Fitting a nanobody to a helical face of a transglutaminase domain-containing protein

A surface that mixes hydrocarbon with charged and polar groups poses two problems at once. A binder has to cover the greasy parts closely, yet give hydrogen-bond partners to the polar groups it takes away from water. The site considered here, on a transglutaminase domain-containing protein from Alphaproteobacteria, was such a surface, built from helices and adjoining loops. All structures and outcomes below were predicted by computation, and none was tested experimentally.

Target sequence: MSIVAPSKVELERIAVDVRRFLEGIWPAWHKLRGRPLPDPLSIGTCQTSSLFLATVLQEYGFDARVEQGNDPAQDEGFFNDGRWHGHAWVVCGGWIVDVSADQFGCPPVNIEQENAARYRKGSEDTAFDVAKQQRHRLVNAALSEWSKNS

Starting nanobody: QVQLQESGGGLVQAGGSLRLSCTASGRTDSILRMGWFRQAPGKEREFVATVRFIINRTDYADSVKGRFTISRDNAKNTVYLQMNSLKPEDTAVYYCAARALSPNIVRNEYNYWGQGTQVTVSS

In silico complex, binder last:
Amino acid sequence: MSIVAPSKVELERIAVDVRRFLEGIWPAWHKLRGRPLPDPLSIGTCQTSSLFLATVLQEYGFDARVEQGNDPAQDEGFFNDGRWHGHAWVVCGGWIVDVSADQFGCPPVNIEQENAARYRKGSEDTAFDVAKQQRHRLVNAALSEWSKNS
Amino acid sequence: QVQLQESGGGLVQAGGSLRLSCTASGRTDSILRMGWFRQAPGKEREFVATVRFIINRTDYADSVKGRFTISRDNAKNTVYLQMNSLKPEDTAVYYCAARALSPNIVRNEYNYWGQGTQVTVSS
Repeated sequence: MSIVAPSKVELERIAVDVRRFLEGIWPAWHKLRGRPLPDPLSIGTCQTSSLFLATVLQEYGFDARVEQGNDPAQDEGFFNDGRWHGHAWVVCGGWIVDVSADQFGCPPVNIEQENAARYRKGSEDTAFDVAKQQRHRLVNAALSEWSKNS
Repeated sequence: QVQLQESGGGLVQAGGSLRLSCTASGRTDSILRMGWFRQAPGKEREFVATVRFIINRTDYADSVKGRFTISRDNAKNTVYLQMNSLKPEDTAVYYCAARALSPNIVRNEYNYWGQGTQVTVSS
């Protein structure tokens, strides 16, 4: 079985469906954190939302991966309003696919070429930690719910 | 972690049928897909069939299309491979494989494997 490169249109179709689903899930994720709901709801979800999207895309047969930049002092993450912000997104088939950049004024689904200047990845997270485990548990539960409605 | 146990292998005449089963245990809620691979002596392991859980899609190697059917029983965490119209060329050890979402394995297509079950098709 070979990896197939998706078209931008196909990526957008899947990402729009994923974004709509995530909008229904985000309130529950925020409630588990014991925090007021942010506006927009995508705030604070970028890593978990990106892992969910990448996993869905991988199951469609596309070479999707999560990238992130978490250190603004190293000019990584997402560039907005003259400074860098910690952020995570998906790269697939030469495209950035971001379902949580509306917190920065982007559309709910933002698709750009992989080399877009306002995205800059940092070092990969190589440490196993509790937040990573919980993120995967949340994604697995969300995938189970997704498969019931697909 | 996920453990996989195959069953159903054996000896069968050409033209006959066999049904393989693979039961998953452990962290089964993390499984994204399950499939079958096979390896004949002196040959590389080759893909046979897969079922992708979150998009409800099955795929087959060209050499088995129309003869083999993969299916799943969600309640039993079990995947079946129905093998019909068997040929001597189907003789191999058949391995069940699974991809599960794991914090340390993001891009690995199949990260859990069974021990294999022998299928022998006589002329």

Residues are numbered sequentially along each chain, without an antibody numbering scheme. Every edit was made in the nanobody, and each mutant was compared with the reference, meaning the best design up to that point.

L101F, in CDR3, was predicted to improve binding. The leucine had rested against the target's His136, Val139 and Asn140, and phenylalanine kept these while reaching Leu51, Thr55 and Leu143. The larger ring probably filled a mostly nonpolar patch between helices more completely. Elsewhere, the binder's Arg52 gained a salt bridge to target Glu59 and its Arg99 lost a hydrogen bond to target Gln58. This mutant became the reference.

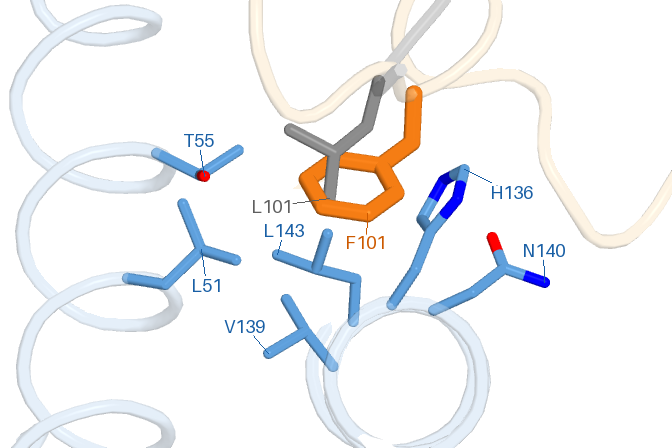
L101F near Leu51, Thr55, His136, Val139, Asn140 and Leu143, with the old side chain gray, the new one orange and target residues blue. Dashes in these pictures mark polar contacts in a single prediction; the text goes by what most predictions agree on, which may be fewer bonds.

R33K, in CDR1, was strongly disfavored by the calculation. Arg33 had formed a salt bridge with the target's Glu59, whereas the lysine mutant could not be placed reliably. Lysine keeps the charge, so the reach of arginine or its flat, multiply hydrogen-bonding tip may have mattered.

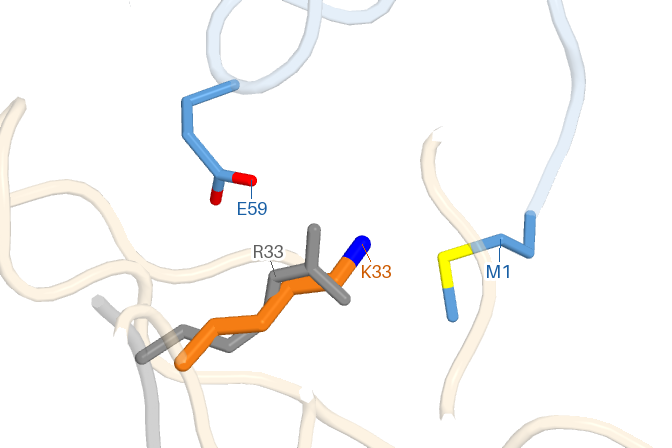
R33K with target Met1 and Glu59.

With V106Y, in CDR3, predicted binding was essentially unchanged. The valine had no consistent target contact in the reference, and tyrosine only grazed the target's Gln58. The added bulk apparently found little to cover, and the edit was dropped.

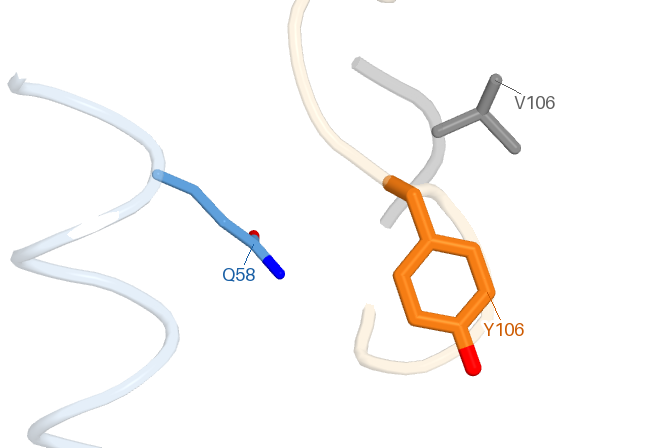
V106Y beside target Gln58.

S30M, in CDR1, was predicted to boost binding greatly. Serine had only brushed the target's Asn140. Methionine lay against Leu143 and Ser144, and its backbone hydrogen-bonded to Asn140. The binder's Asp29 also gained a hydrogen bond to target His136. A long, flexible nonpolar side chain plausibly anchored the loop along this helix, and the edit joined the reference.

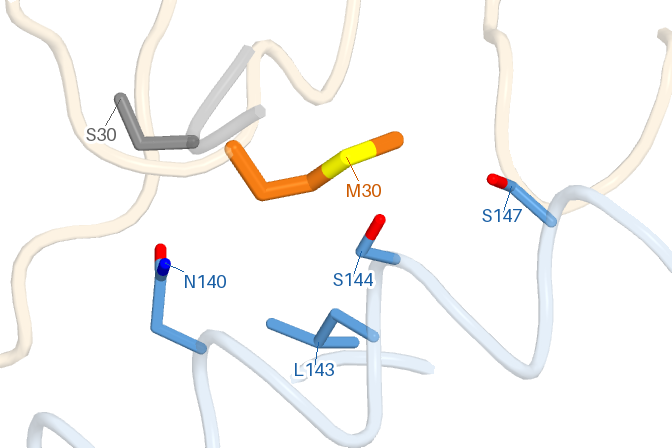
S30M with target Asn140, Leu143, Ser144 and Ser147.

The CDR2 mutant R52Y was superior by the score. Arginine had offered the target's Glu59 a salt bridge and a hydrogen bond to its backbone, while tyrosine simply packed against it. The binder's Arg57 gained a hydrogen bond to the backbone of target Tyr60, and its Asp29 lost the bond to His136. With the binder's Arg33 already paired to Glu59, another charge may have been worth less than a covering ring. The tyrosine was kept.

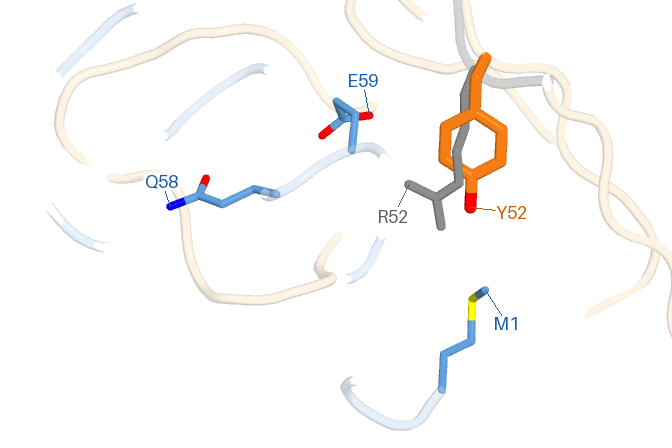
R52Y with target Met1, Gln58 and Glu59.

R107Q, in CDR3, was favored by the calculation. Arg107 had paired with the target's Asp63 in the starting design, but by now it only leaned on Ile3. Glutamine retained that contact, packed against Gln58 and hydrogen-bonded to the backbone of Phe62. A shorter, neutral amide seemed better suited to this stretch of backbone, and it was carried forward.

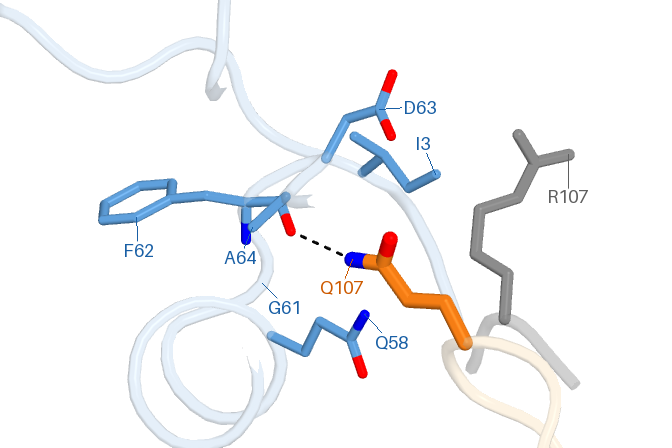
R107Q among target Ile3, Gln58, Gly61, Phe62, Asp63 and Ala64.

I55V, in CDR2, left predicted binding about the same. Both side chains touched the target's Glu59 and Tyr60, suggesting that isoleucine's extra carbon contributed little. The reference retained isoleucine.

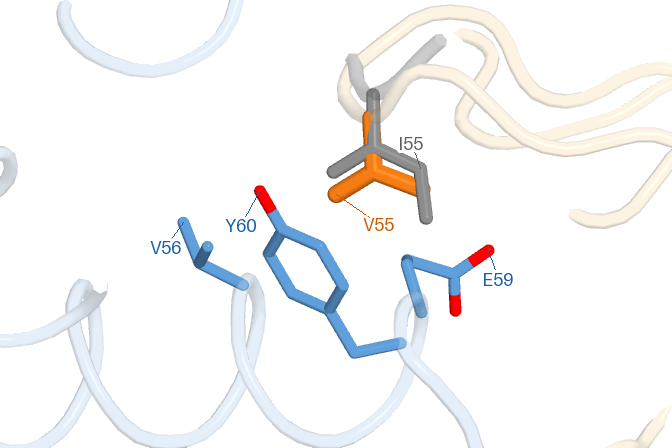
I55V with target Val56, Glu59 and Tyr60.

L32Q, in CDR1, was predicted to impair binding severely. Leucine had covered the target's Thr55 and Glu59, and with glutamine no dependable complex emerged. Polar residues have carbon surfaces too, and an amide pressed against them would probably lose water without finding a partner.

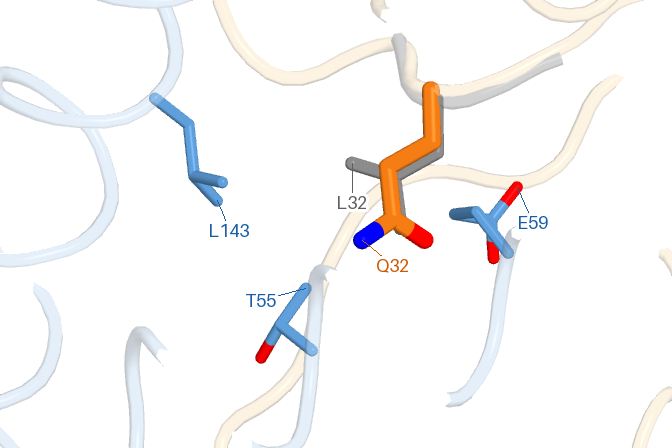
L32Q laid onto the earlier design's pose, with target Thr55, Glu59 and Leu143.

The CDR2 mutant I54H was far inferior by the score. Ile54 had nestled against the target's Val56, Glu59 and Trp146, with a backbone hydrogen bond to Trp146. The histidine mutant's placement was uncertain, but a flat, polar ring was likely a poor substitute for branched hydrocarbon in this largely greasy spot.

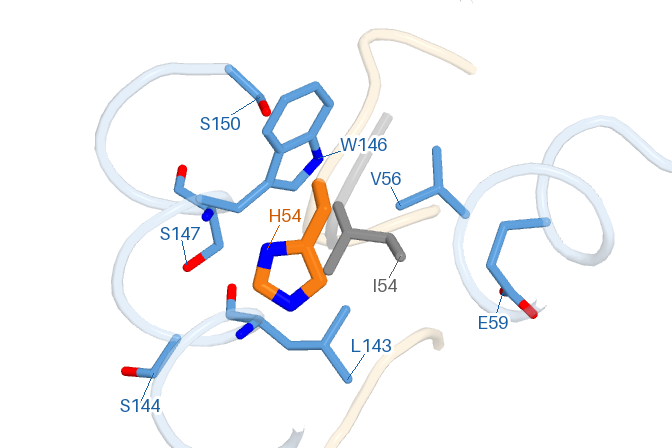
I54H laid onto the earlier design's pose, with target Val56, Glu59, Leu143, Trp146 and Ser147.

With R57V, also in CDR2, predicted binding was sharply reduced. Arg57 had hydrogen-bonded to the backbone of the target's Glu59 and Tyr60, where a helix ends and carbonyl groups are typically left exposed. Valine's side chain cannot donate such bonds, which may explain why no trustworthy arrangement was found.

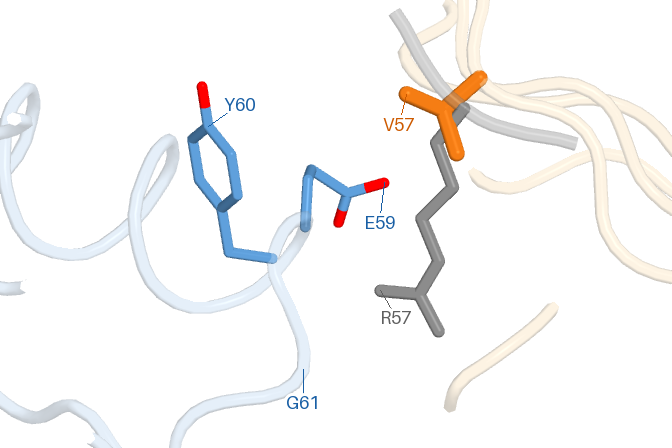
R57V laid onto the earlier design's pose, with target Glu59, Tyr60 and Gly61.

R33K, made again in the current reference, was predicted to diminish binding greatly. Arginine still bridged to the target's Glu59, and lysine once more left the complex ill defined. The edits adopted in between had not made the two bases interchangeable.

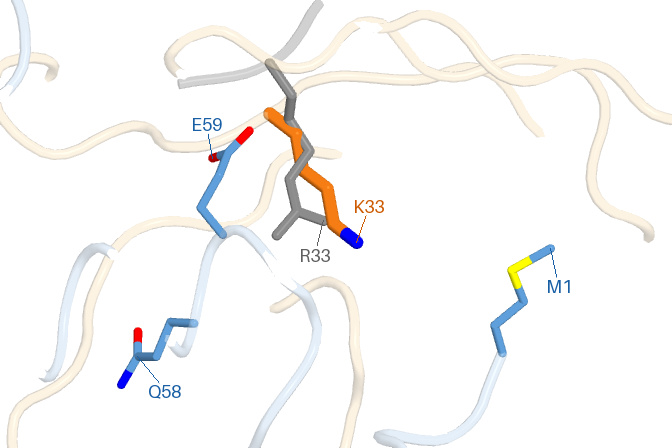
R33K with target Met1, Gln58 and Glu59.

The calculation heavily disfavored I55F in CDR2. Isoleucine had fitted against the target's Glu59 and Tyr60, but the phenylalanine mutant had no credible docking. Since valine was tolerated, the position probably had room for a compact branched side chain and too little for a ring.

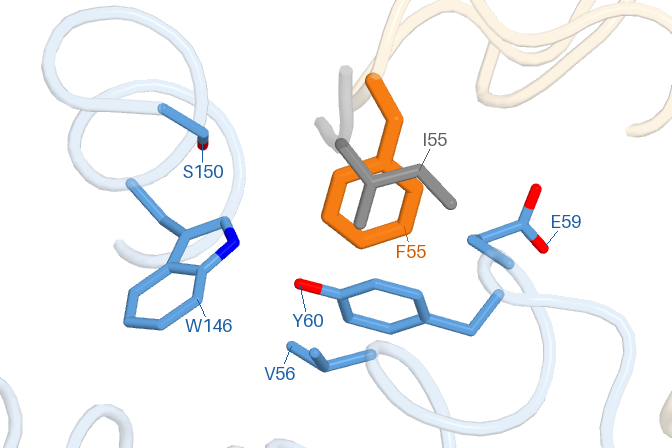
I55F with target Val56, Glu59, Tyr60, Trp146 and Ser150.

S102L, in CDR3, made no clear difference to predicted binding and was not kept. Serine and leucine alike just skimmed the target's His136. Extra hydrocarbon presumably helps only where there is a surface to receive it.

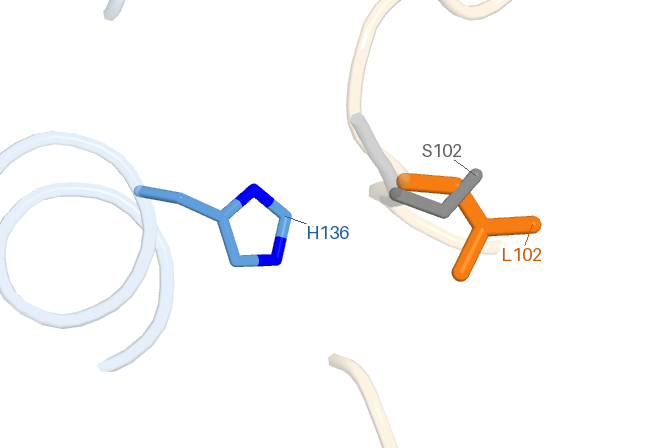
S102L beside target His136.

The CDR3 mutant Y110W was about level with the reference by the score. Tyrosine had touched the target's Met1, while tryptophan held no lasting contact and the binder's Asp59 met Met1 instead. The exchange may have evened out, or this contact may have counted for little. Tyrosine stayed.

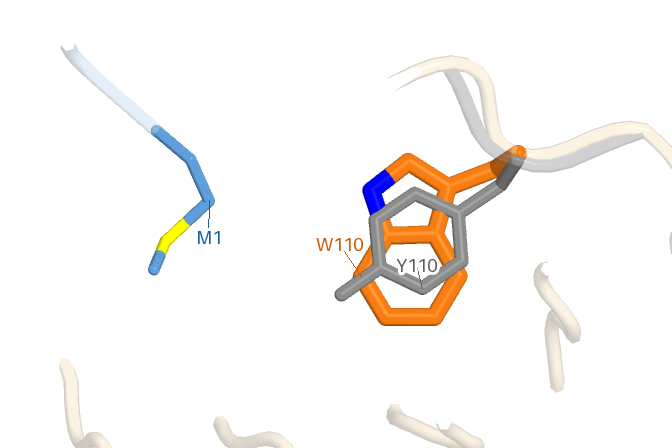
Y110W beside target Met1.

For F101P, in CDR3, predicted binding fell steeply. Phenylalanine had spanned the target's patch from Leu51 and Thr55 across to Leu143, and the proline mutant could not be positioned with confidence. Proline is too small to fill that space and may also have bent the loop. The order of phenylalanine, leucine and proline was consistent with a need for nonpolar bulk.

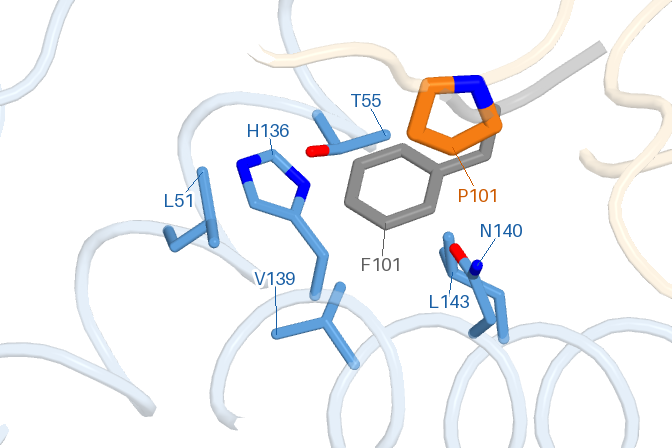
F101P with target Leu51, Thr55, His136, Val139, Asn140 and Leu143.

R33N, in CDR1, was predicted to impair binding badly. Asparagine, short and neutral, could not reproduce the salt bridge to the target's Glu59, and the model settled on no reliable complex. Taken with lysine, this suggested that both the charge and the shape of arginine were involved.

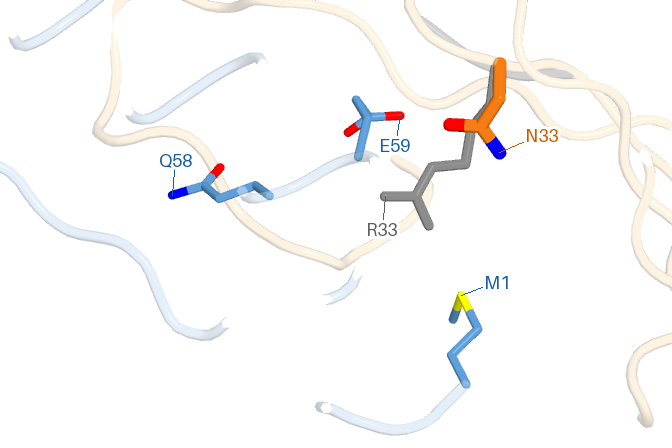
R33N laid onto the earlier design's pose, with target Met1, Gln58 and Glu59.

Predicted binding was effectively unchanged by F53L, in CDR2. Either residue made only glancing contact with the target's Ser147, so the position seemed peripheral. The reference kept phenylalanine.

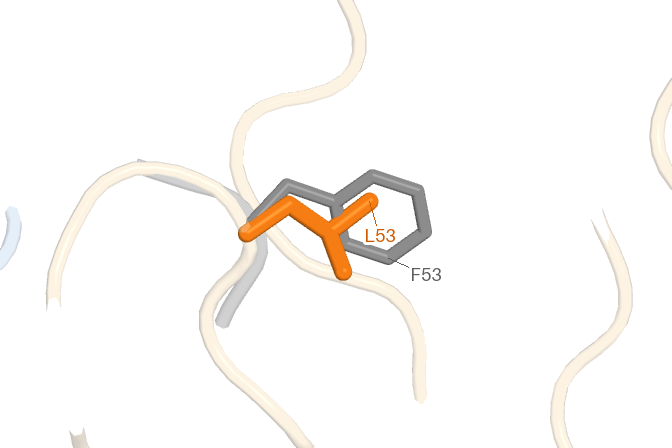
F53L, with no target residue close enough to be drawn.

Y52P, in CDR2, proved far inferior by the score. Proline scarcely reached the target's Glu59, which tyrosine had covered. The binder's Arg33 gained a hydrogen bond to the Glu59 backbone, but its Thr28 and Met30 lost their backbone bonds to target Asn140, and Met30 came off Leu143. Losses in another loop suggested that proline had shifted how the nanobody sat.

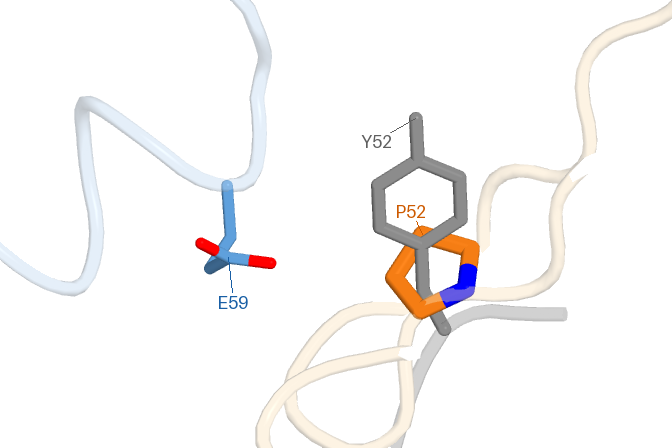
Y52P beside target Glu59.

The best design overall was therefore S30M/R52Y/L101F/R107Q. It was far superior to the start by the score, and its interface was predicted with confidence.

Final nanobody: QVQLQESGGGLVQAGGSLRLSCTASGRTDMILRMGWFRQAPGKEREFVATVYFIINRTDYADSVKGRFTISRDNAKNTVYLQMNSLKPEDTAVYYCAARAFSPNIVQNEYNYWGQGTQVTVSS

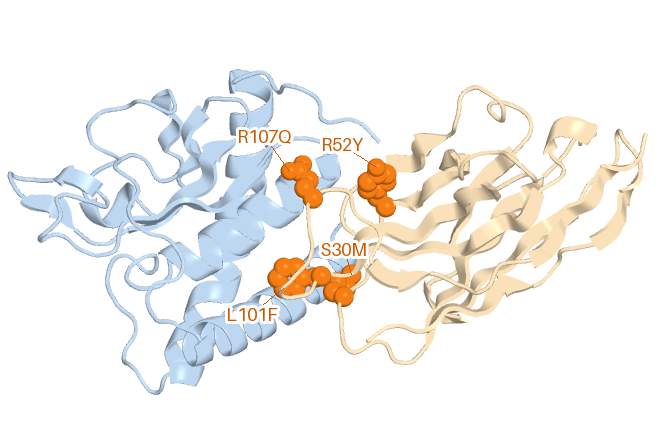
The final complex, with the target pale blue, the binder pale orange and side chains that differ from the start as orange spheres.

On this target, the predictions favored a nonpolar core with well-placed hydrogen-bond donors. They preferred phenylalanine at binder position 101 over the target's Leu51, Val139 and Leu143, methionine at 30 along Leu143 and Ser144, leucine at 32 on Thr55, and isoleucine at 54 against Val56 and Trp146. Binder position 55 accepted isoleucine or valine.

Around the target's Glu59, they favored arginine at binder position 33 for the salt bridge, tyrosine at 52 for packing, and arginine at 57 for the backbone. The binder's Arg99 also bridged to Glu59 but was never varied. Glutamine at binder position 107 suited the backbone of target Phe62, while the edits tried at 53, 102, 106 and 110 mattered little. The calculations argued against polar replacements at binder positions 32 and 54, a bulky ring at 55, proline at 52 or 101, and giving up arginine at 33 or 57.